Side-chain changes in an antibody Fv directed at a leucine-rich repeat protein

The target is a leucine-rich repeat-containing domain protein from Rhabditida: MYSLEYLDLRNNAIETVESVYPLGSLPCLEALYLKGNPVRKVVEYRTRLLEAFGERNWEVRLDGKAPDDRERDTVRLRLALRRAREEKEEKERKRREKIEEKIRRCY

The starting binder is an antibody Fv: VH: EVQLVESGGGLVQPGGSLRLSCAASGFTGDYYLDHWVRQAPGKGLEWVAYILEPAGDTYYADSVKGRFTISADTSKNTAYLQMNSLRAEDTAVYYCARVLLHLDSGGSFTNRFAYWGQGTLVTVSS VL: DIQMTQSPSSLSASVGDRVTITCRASQSIYNYLAWYQQKPGKAPKLLIYSASTLQSGVPSRFSGSRSGTDFTLTISSLQPEDFATYYCQQNFYFRGTFGQGTKVEIK

The predicted pose of the binder on its target:
């Protein structure tokens, strides 16, 4: 599984990007086939799934097609927004921890 | 009140340089695409470049790549277009436009140029 | 690259007329199309986004529709203030491509 380079999931009942998003953590996966699944009708399914592959998204072919220029632009923006959101959440978590520690210490 | 104000246009000789500014005010969003769009006299609209704020990612039209640089200073809420090696065909009114980035419930971007500056004229002539 | 072919290049109409302007994309762009109005010496003003959604503050006489790769802007009853040039823009790519424009002249 960890060294898997090719995965054929064609003609199944996969309905959501969320159910296949974890495949993005497979470091060697370069070819994924989803033709014949309901998920192909989900708005932006390719760019939402390619986001899961992070920096290596350009290496992945979905149903034999590499990301085109529009898809690369979209995934870049999705990844940038994800990074920005994670940074904001981390800062807020640290701020809450400081407030809670002060409350514990002083009250 | 949201506002975009361009400045820095003027007359310049071929091969010269100019720096345009787009000062933004009144926006409350977290993520933006700041665009430059130009319009040659009597012609249509041509997209030039964008920068993603706050991440800093940039993209350019082929006609300006290598000659123009888009940048931003988030502390001043201002985007810039550095234009080098200017040519007669760069003569245009330059508009800045801002897209507020928002992912809808389906995970798609809502992408529309709702906010425009007044434009600044760049004339490249001997 | 996506080409946006707009027609007609100009038209003349009377106050109260129904006016239609069409825009054709060279490939599928789904509903990622916007319409703009531009008056001489002014910046473009967004009228319609996502092919058919009216921007806030825009009069209800403006409407947009899509059939495949063909998009239509309709002004149901032309008013004197509607004298302008109209542009379509695909924003399927974030580096959006504009149509050539349609100049609307009021008799």
């Amino acid at each position: 599984m960890y060294s898997l380079e090719y995965l054929d999931l064609r003609n199944n009942a996969i309905e959501t990007v969320e159910s296949v998003y974890p495949l993005g953590s497979l470091p060697c996966l370069e070819a994924l086939y989803l033709k014949g699944n309901p998920v192909r009708k989900v708005v932006e399914y390719r760019t939402r799934l390619l986001e899961a592959f992070g920096e290596r998204n350009w290496e992945v072919r979905l149903d034999g097609k590499a990301p085109d220029d529009r898809e690369r632009d979209t995934v870049r923006l999705r990844l940038a927004l994800r990074r920005a959101r994670e940074e904001k959440e981390e800062k807020e978590r640290k701020r809450r921890e400081k407030i809670e520690e002060k409350i514990r210490r002083c009250y | 009140e949201v506002q975009l104000v361009e400045s820095g246009g003027g007359l310049v000789q071929p091969g010269g340089s100019l720096r345009l500014s787009c000062a933004a005010s009144g926006f409350t969003g977290d993520y933006y695409l700041d665009h430059w769009v130009r319009q040659a006299p009597g012609k249509g609209l041509e997209w030039v470049a964008y920068i993603l704020e706050p991440a800093g990612d940039t993209y350019y039209a082929d006609s300006v790549k290598g000659r123009f640089t888009i940048s931003a200073d988030t502390s001043k809420n201002t985007a810039y277009l550095q234009m080098n090696s200017l040519r007669a065909e760069d003569t245009a009114v330059y508009y800045c436009a801002r897209v507020l980035l928002h992912l809808d419930s389906g995970g798609s971007f809502t992408n529309r140029f709702a906010y425009w500056g007044q434009g600044t004229l760049v004339t490249v002539s001997s | 690259d996506i080409q946006m072919t707009q027609s007609p290049s100009s038209l003349s109409a009377s106050v109260g007329d129904r006016v239609t302007i069409t825009c054709r994309a060279s490939q599928s762009i789904y509903n990622y199309l916007a319409w703009y109005q531009q008056k001489p010496g002014k910046a473009p003003k967004l009228l319609i986004y996502s092919a058919s959604t009216l921007q806030s503050g825009v009069p209800s006489r403006f409407s947009g529709s899509r059939s495949g790769t063909d998009f239509t802007l309709t002004i149901s009853s032309l008013q004197p203030e509607d004298f302008a040039t109209y542009y379509c823009q695909q924003n399927f790519y974030f580096r959006g491509t504009f149509g050539q424009g349609t100049k609307v002249e009021i008799k």

Binder residues are marked HC (heavy chain) or LC (light chain) and numbered sequentially along each chain. All structures and effects described here come from computation, not from experiment.

The site is largely helical, with target Leu77 and Leu81 forming a hydrophobic patch among charged residues. HC Tyr31, Leu33, Leu52 and Phe109 and LC Phe94 initially cover this patch. Around it, HC Asp57 pairs with target Arg76 and Arg83, HC Asp30 pairs with target Lys88, and LC Phe92 and Tyr93 lie against target Arg70. Each mutant is made from and compared with the best design so far, called the reference.

The first mutant changes LC phenylalanine 92 to tyrosine, phenylalanine 94 to serine and arginine 95 to proline. Predicted affinity falls. No reliable bound structure emerges, so any explanation is tentative: serine may be too small and polar to replace LC Phe94 against target Thr74 and Leu77, and proline may distort the loop.

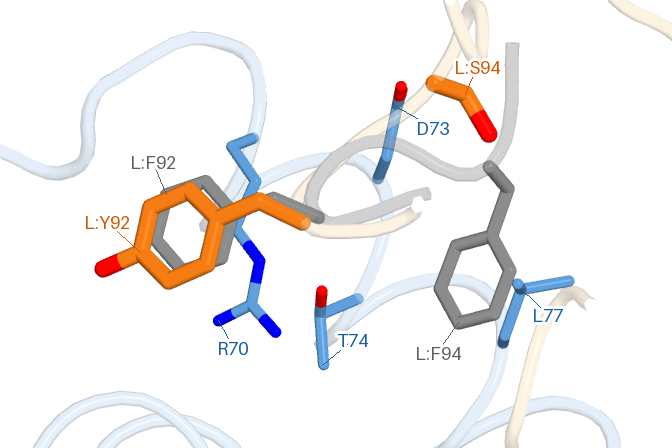
LC phenylalanine 92 to tyrosine and phenylalanine 94 to serine are overlaid on the reference pose near target Arg70, Asp73, Thr74 and Leu77, with old side chains gray, new ones orange and target residues blue. Dashes in these pictures mark polar contacts in a single prediction; the text follows the consensus of the predictions, so the two can differ.

Changing HC glycine 106 to serine and serine 108 to glycine is predicted to be neutral, and the reference stays. HC residue 106 gives up its backbone hydrogen bond to target Arg48, while HC Leu52 and Pro54 gain contact with target Ala80 and Ala84, respectively. These effects may cancel.

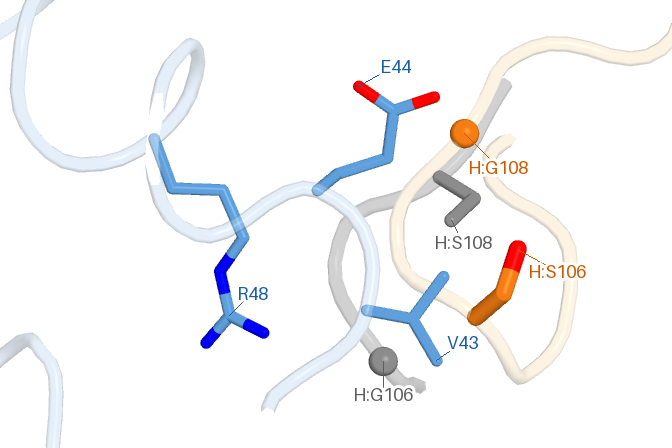
HC glycine 106 to serine and serine 108 to glycine are shown with target Val43, Glu44 and Arg48.

The next mutant combines HC tyrosine 31 to phenylalanine, HC glycine 107 to tyrosine and LC tyrosine 32 to serine. It ranks lower. Its placement is uncertain, but the changes could disturb the hydrogen bonds from the HC Gly107 backbone to target Arg78 and from LC Tyr32 to target Glu44.

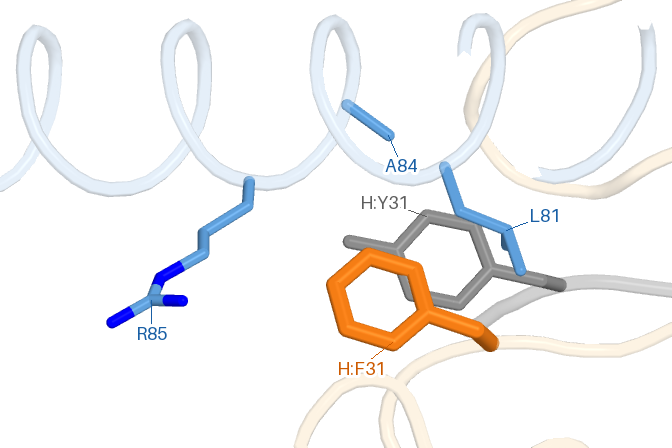
HC tyrosine 31 to phenylalanine is shown with target Leu81, Ala84 and Arg85.

With HC tyrosine 31 changed to arginine, alanine 55 to valine and leucine 103 to phenylalanine, computed binding goes down. The new contacts cannot be assigned with confidence. Of the replaced residues, only HC Tyr31 makes substantial contact, with target Leu81 and Ala84, and an arginine there might be repelled by target Arg85.

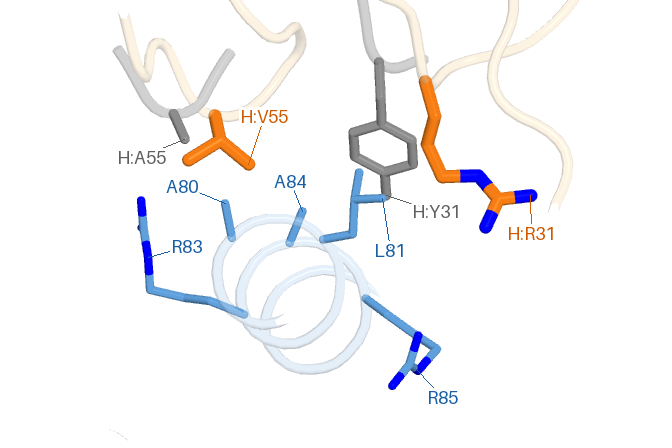
HC tyrosine 31 to arginine and alanine 55 to valine appear beside target Ala80, Leu81, Arg83, Ala84 and Arg85.

Changing HC tyrosine 31 to glutamate and aspartate 57 to glutamate gives a large predicted gain, and this mutant becomes the reference. HC Glu31 still lies against target Leu81 and adds a salt bridge to target Arg85. Glutamate plausibly suits this spot because its methylene groups can touch the leucine while its carboxylate reaches the arginine. HC Glu57 keeps the bridge to target Arg76 but not to Arg83. Elsewhere, HC Ala55 meets target Leu81, HC Ser108 hydrogen-bonds to target Glu44, and LC Tyr32 to target Arg70, although the bridge to target Lys88 is lost. Neither change can be credited alone.

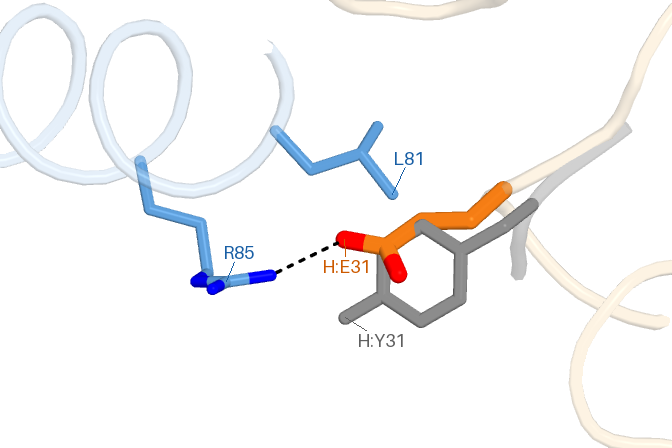
HC tyrosine 31 to glutamate is shown with target Leu81 and Arg85, the earlier binder overlaid on the mutant's pose.

When HC leucine 52 is changed to threonine and glycine 106 to glutamine, predicted affinity falls. HC Gln106 preserves the backbone bond to target Arg48, but the shorter HC Thr52 reaches only Leu77 of the target's leucine pair. Thinner packing and loss of the bridge from HC Glu31 to target Arg85 probably outweigh the restored bridge to target Lys88.

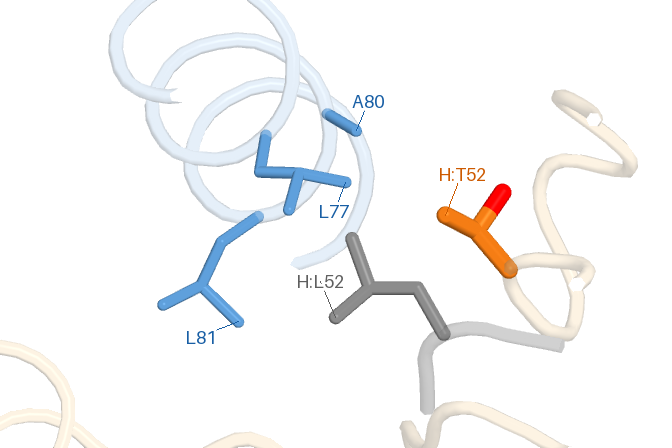
HC leucine 52 to threonine is shown with target Leu77, Ala80 and Leu81.

A mutant carrying HC phenylalanine 109 to leucine, LC phenylalanine 92 to valine and LC tyrosine 93 to asparagine ranks lower. HC Phe109 spans target Thr74, Leu77, Arg78 and Leu81, whereas leucine retains only Arg78. LC Val92 still meets target Arg70, but LC Asn93 largely withdraws from target Asp69 and Asp73. The smaller side chains appear to leave too much surface uncovered.

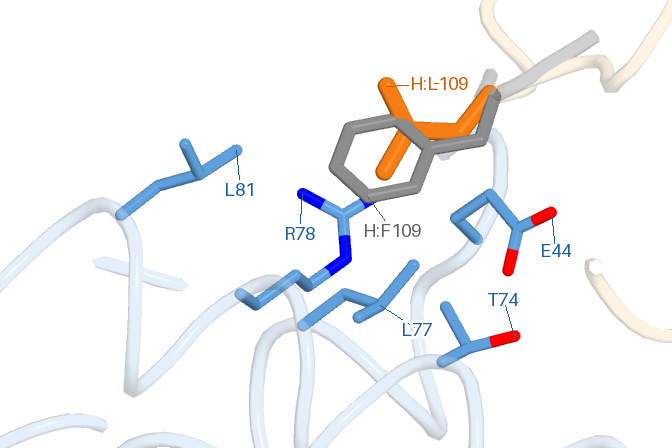
HC phenylalanine 109 to leucine appears among target Glu44, Thr74, Leu77, Arg78 and Leu81.

Changing HC glutamate 31 to tryptophan and LC phenylalanine 92 to tyrosine is predicted to be strongly deleterious. There is no dependable model of this complex, but tryptophan cannot form the salt bridge to target Arg85, which may account for part of the loss.

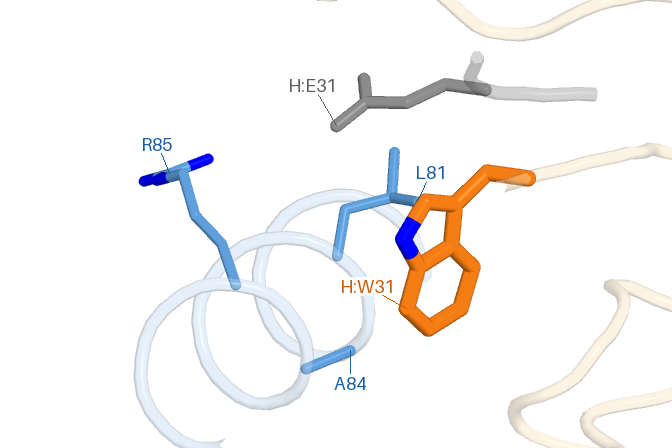
HC glutamate 31 to tryptophan is shown with target Leu81, Ala84 and Arg85.

With HC glutamate 53 changed to glutamine and leucine 101 to alanine, computed binding goes down sharply. Both original residues only graze target Leu81, and the mutant cannot be placed reliably, so the contacts do not explain the result. These residues may help to shape their loops.

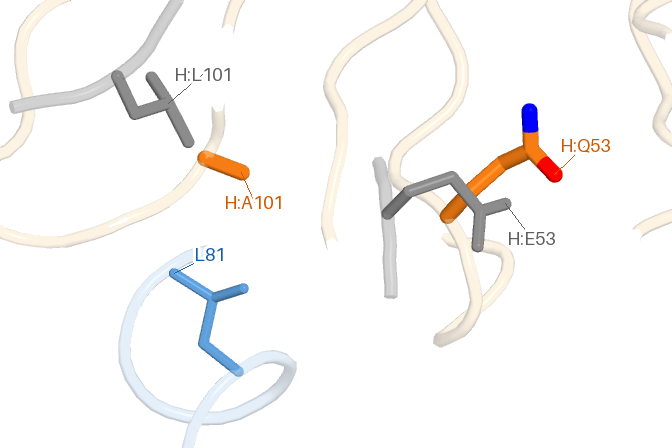
HC leucine 101 to alanine and glutamate 53 to glutamine are shown with target Leu81.

The next mutant changes HC glycine 106 to proline and glycine 107 to arginine. Predicted affinity rises, and both changes enter the reference. The glycines' backbone bonds to target Arg48 and Arg78 disappear from this model. HC Pro106 has no persistent contact, while HC Arg107 lies against target Arg48 despite their like charges, and LC Tyr93 regains target Arg70. The added packing or a stiffer loop could be responsible.

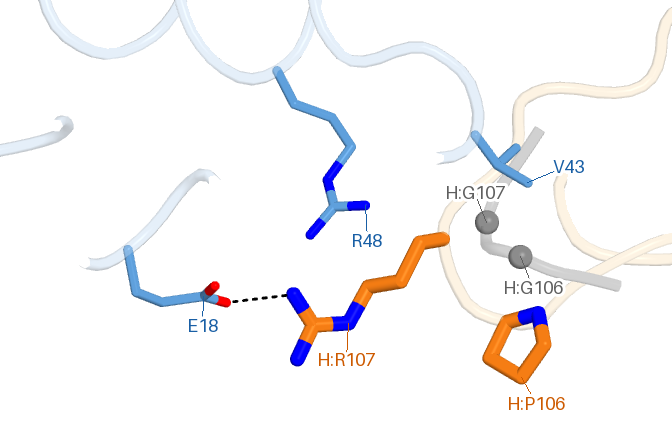
HC glycine 107 to arginine and glycine 106 to proline appear beside target Glu18, Val43 and Arg48.

Combining HC glutamate 31 to tryptophan with LC tyrosine 93 to threonine produces a large predicted loss. HC Trp31 touches target Leu81 but forfeits the bridge to Arg85. LC Thr93 keeps target Asp69 and releases Arg70 and Asp73. A steep fall in both mutants containing HC Trp31 casts suspicion on that change, although neither isolates it.

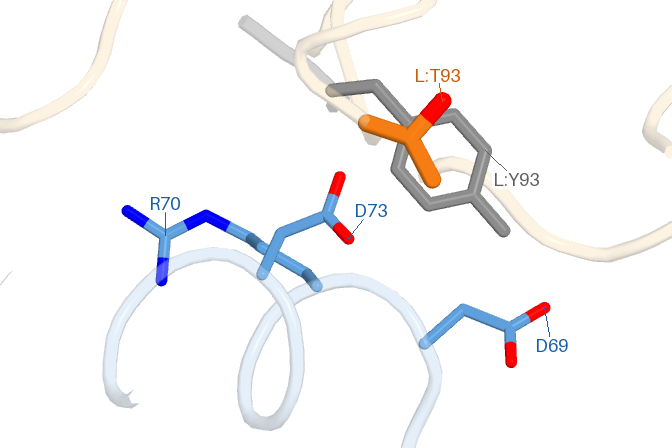
LC tyrosine 93 to threonine is shown with target Asp69, Arg70 and Asp73.

After HC leucine 52 and LC tyrosine 32 are each changed to phenylalanine, the design ranks far lower. HC Phe52 still covers both target leucines, but HC Phe109 loses target Leu77, Arg78 and Leu81, suggesting that the new ring disrupts packing across the patch. LC Phe32 remains against target Arg70 but lacks the hydroxyl to hydrogen-bond with it.

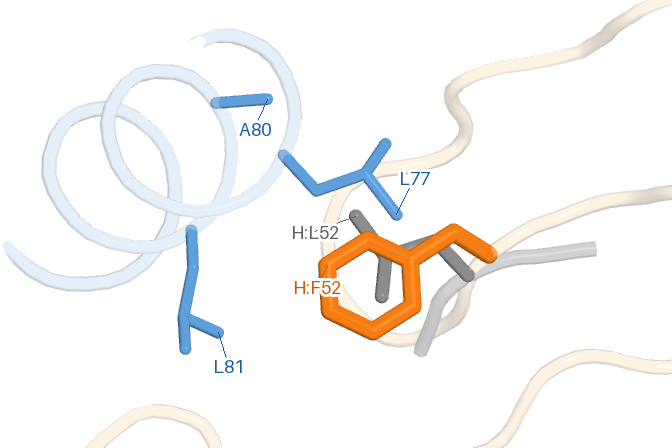
HC leucine 52 to phenylalanine is shown with target Leu77, Ala80 and Leu81.

Changing HC proline 54 to glycine and serine 105 to proline is predicted to be deleterious. HC residue 54 stays at the margin of the interface, HC Pro105 gains contact with target Val43, and LC Tyr93 loses target Arg70. These mixed shifts offer no clear cause, and altered loop flexibility may matter more.

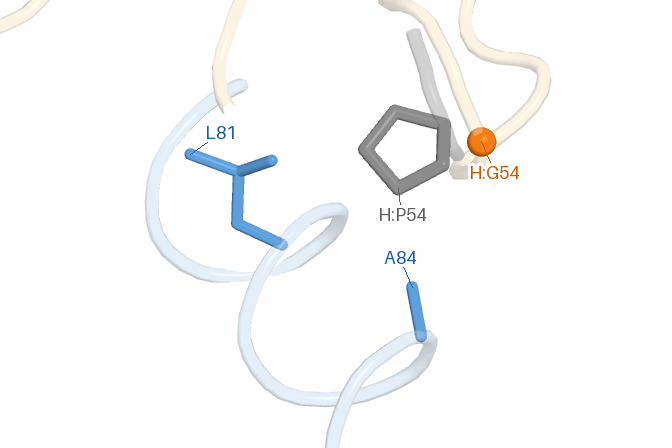
HC proline 54 to glycine appears beside target Leu81 and Ala84.

With HC glutamate 31 changed to methionine and LC tyrosine 32 to aspartate, predicted affinity falls. HC Met31 rests against target Leu81 and Arg85 but offers no complementary charge. LC Asp32 forms a salt bridge to target Arg70 in place of tyrosine's packing and hydrogen bond. The new ion pair apparently does not repay what is given up.

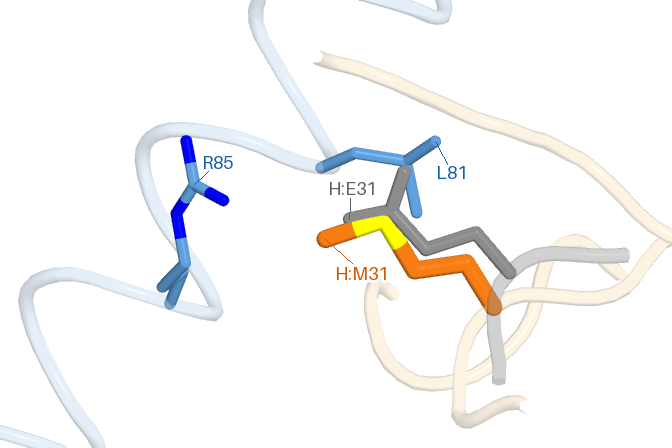
HC glutamate 31 to methionine is shown with target Leu81 and Arg85.

Another mutant combines HC leucine 103 to histidine, LC tyrosine 93 to isoleucine and LC phenylalanine 94 to methionine. Computed binding goes up, and all three changes are carried forward. LC Met94 maintains contact with target Leu77 and makes a backbone hydrogen bond to target Asp73. LC Ile93 narrows its contact to that aspartate, while LC Phe92 takes up target Asp69. The LC loop may fit the helix more closely. Neither side chain at HC 103 contacts the target consistently, though an indirect contribution is possible.

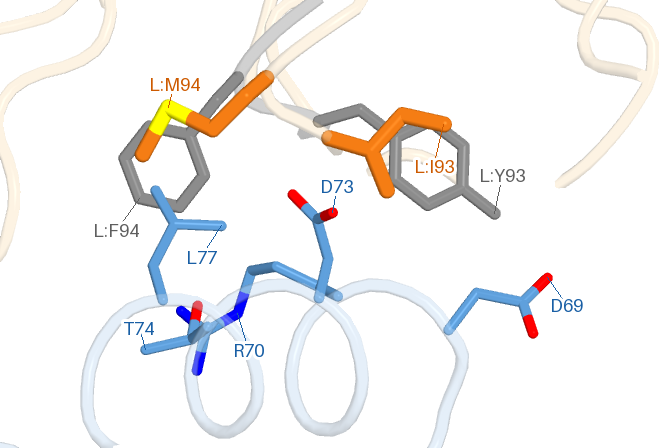
LC tyrosine 93 to isoleucine and phenylalanine 94 to methionine are shown with target Asp69, Arg70, Asp73, Thr74 and Leu77.

Changing HC tyrosine 59 to arginine and arginine 107 to glutamine leaves predicted affinity about the same, so neither is kept. HC Gln107 touches target Val43 and makes backbone hydrogen bonds to target Arg48 and Arg78, the latter also present in the current reference. It removes a positive charge beside Arg48, but HC Arg59 introduces one against target Arg76, perhaps offsetting any benefit.

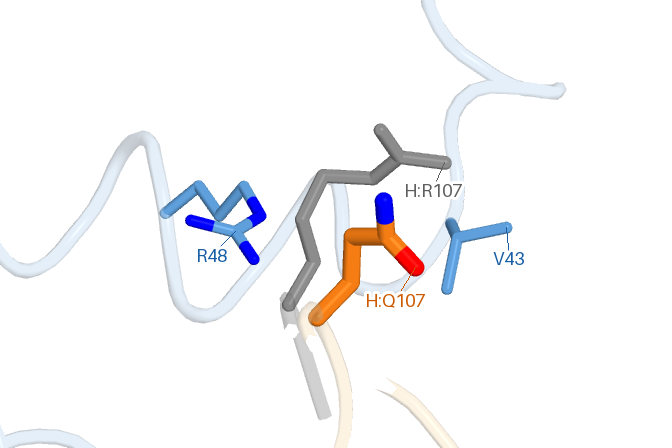
HC arginine 107 to glutamine appears beside target Val43 and Arg48.

A mutant with HC leucine 52 changed to aspartate and phenylalanine 109 to tryptophan ranks far lower. Its binding geometry is unresolved. Both original residues cover target Leu77 and Leu81, where burying a carboxylate would probably be costly and a larger ring might not fit.

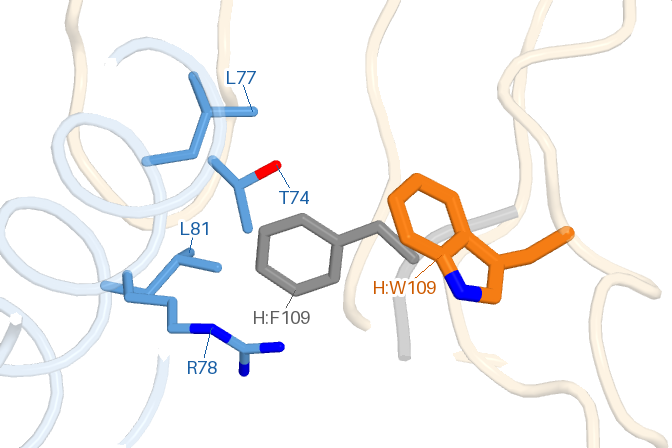
HC phenylalanine 109 to tryptophan is overlaid on the reference pose near target Thr74, Leu77, Arg78 and Leu81.

Changing HC alanine 55 to leucine and LC methionine 94 to arginine gives a large predicted loss. HC Leu55 retains target Ala80 and Leu81. LC Arg94 pairs with target Asp73, but leaves Leu77 and approaches the like charge of Arg76. The binder shifts, separating HC Tyr50 from target Arg76 and HC Leu52 from target Leu81. Added bulk, misplaced charge or both may drive the movement.

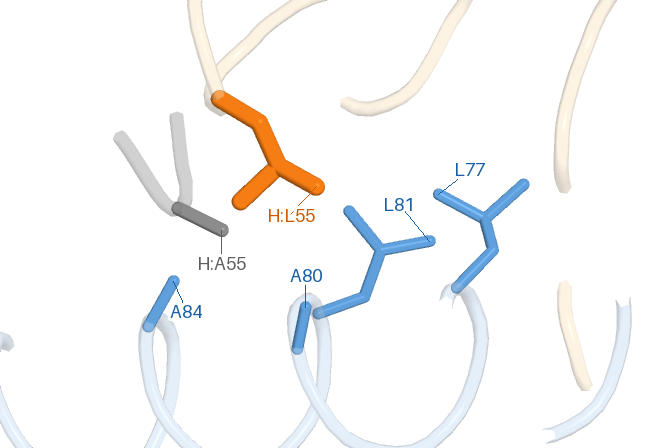
HC alanine 55 to leucine is shown with target Leu77, Ala80, Leu81 and Ala84.

The best design overall carries HC Glu31, Glu57, His103, Pro106 and Arg107 with LC Ile93 and Met94. It ranks far higher than the start, and its interface is predicted with confidence.

Its sequence is: VH: EVQLVESGGGLVQPGGSLRLSCAASGFTGDEYLDHWVRQAPGKGLEWVAYILEPAGETYYADSVKGRFTISADTSKNTAYLQMNSLRAEDTAVYYCARVLLHHDSPRSFTNRFAYWGQGTLVTVSS VL: DIQMTQSPSSLSASVGDRVTITCRASQSIYNYLAWYQQKPGKAPKLLIYSASTLQSGVPSRFSGSRSGTDFTLTISSLQPEDFATYYCQQNFIMRGTFGQGTKVEIK

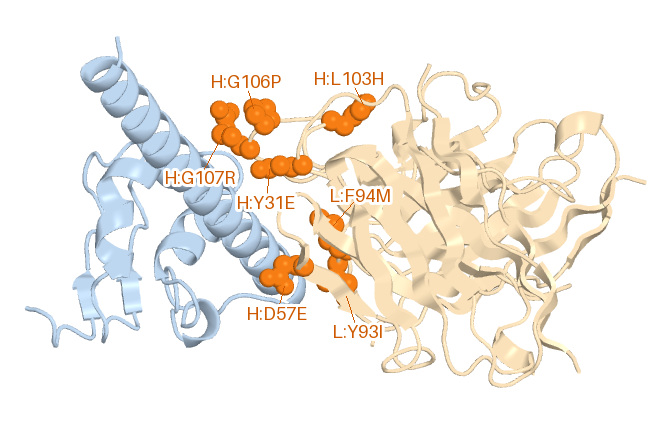
The whole complex is shown with the target pale blue, the binder pale orange and side chains that differ from the start as orange spheres.

The predictions favor a binder that covers target Leu77 and Leu81 with well-fitted hydrophobic side chains: leucines at HC 33 and 52, a small alanine at HC 55, phenylalanine at HC 109 and methionine at LC 94. Around this patch they favor acidic partners for the target's arginines, with HC Glu31 reaching Arg85 and HC Glu57 reaching Arg83 in the best design, or Arg76 in an earlier one. HC Tyr50 and Tyr59 engage target Arg76, the aromatic LC Tyr32 and Phe92 meet target Arg70, and LC Ile93 and the LC Met94 backbone hold target Asp73. Near target Arg48 there is more latitude, since either arginine or glutamine appears acceptable at HC 107 beside HC Pro106.

The predictions disfavor removing the charge at HC 31, changing the size or polarity of HC 52 and 109, placing serine or arginine at LC 94, and replacing LC Tyr32. They also caution against treating residues with little contact, such as HC Glu53, Pro54 and Leu101, as freely replaceable. Because every mutant combines changes, these preferences for individual positions remain inferences.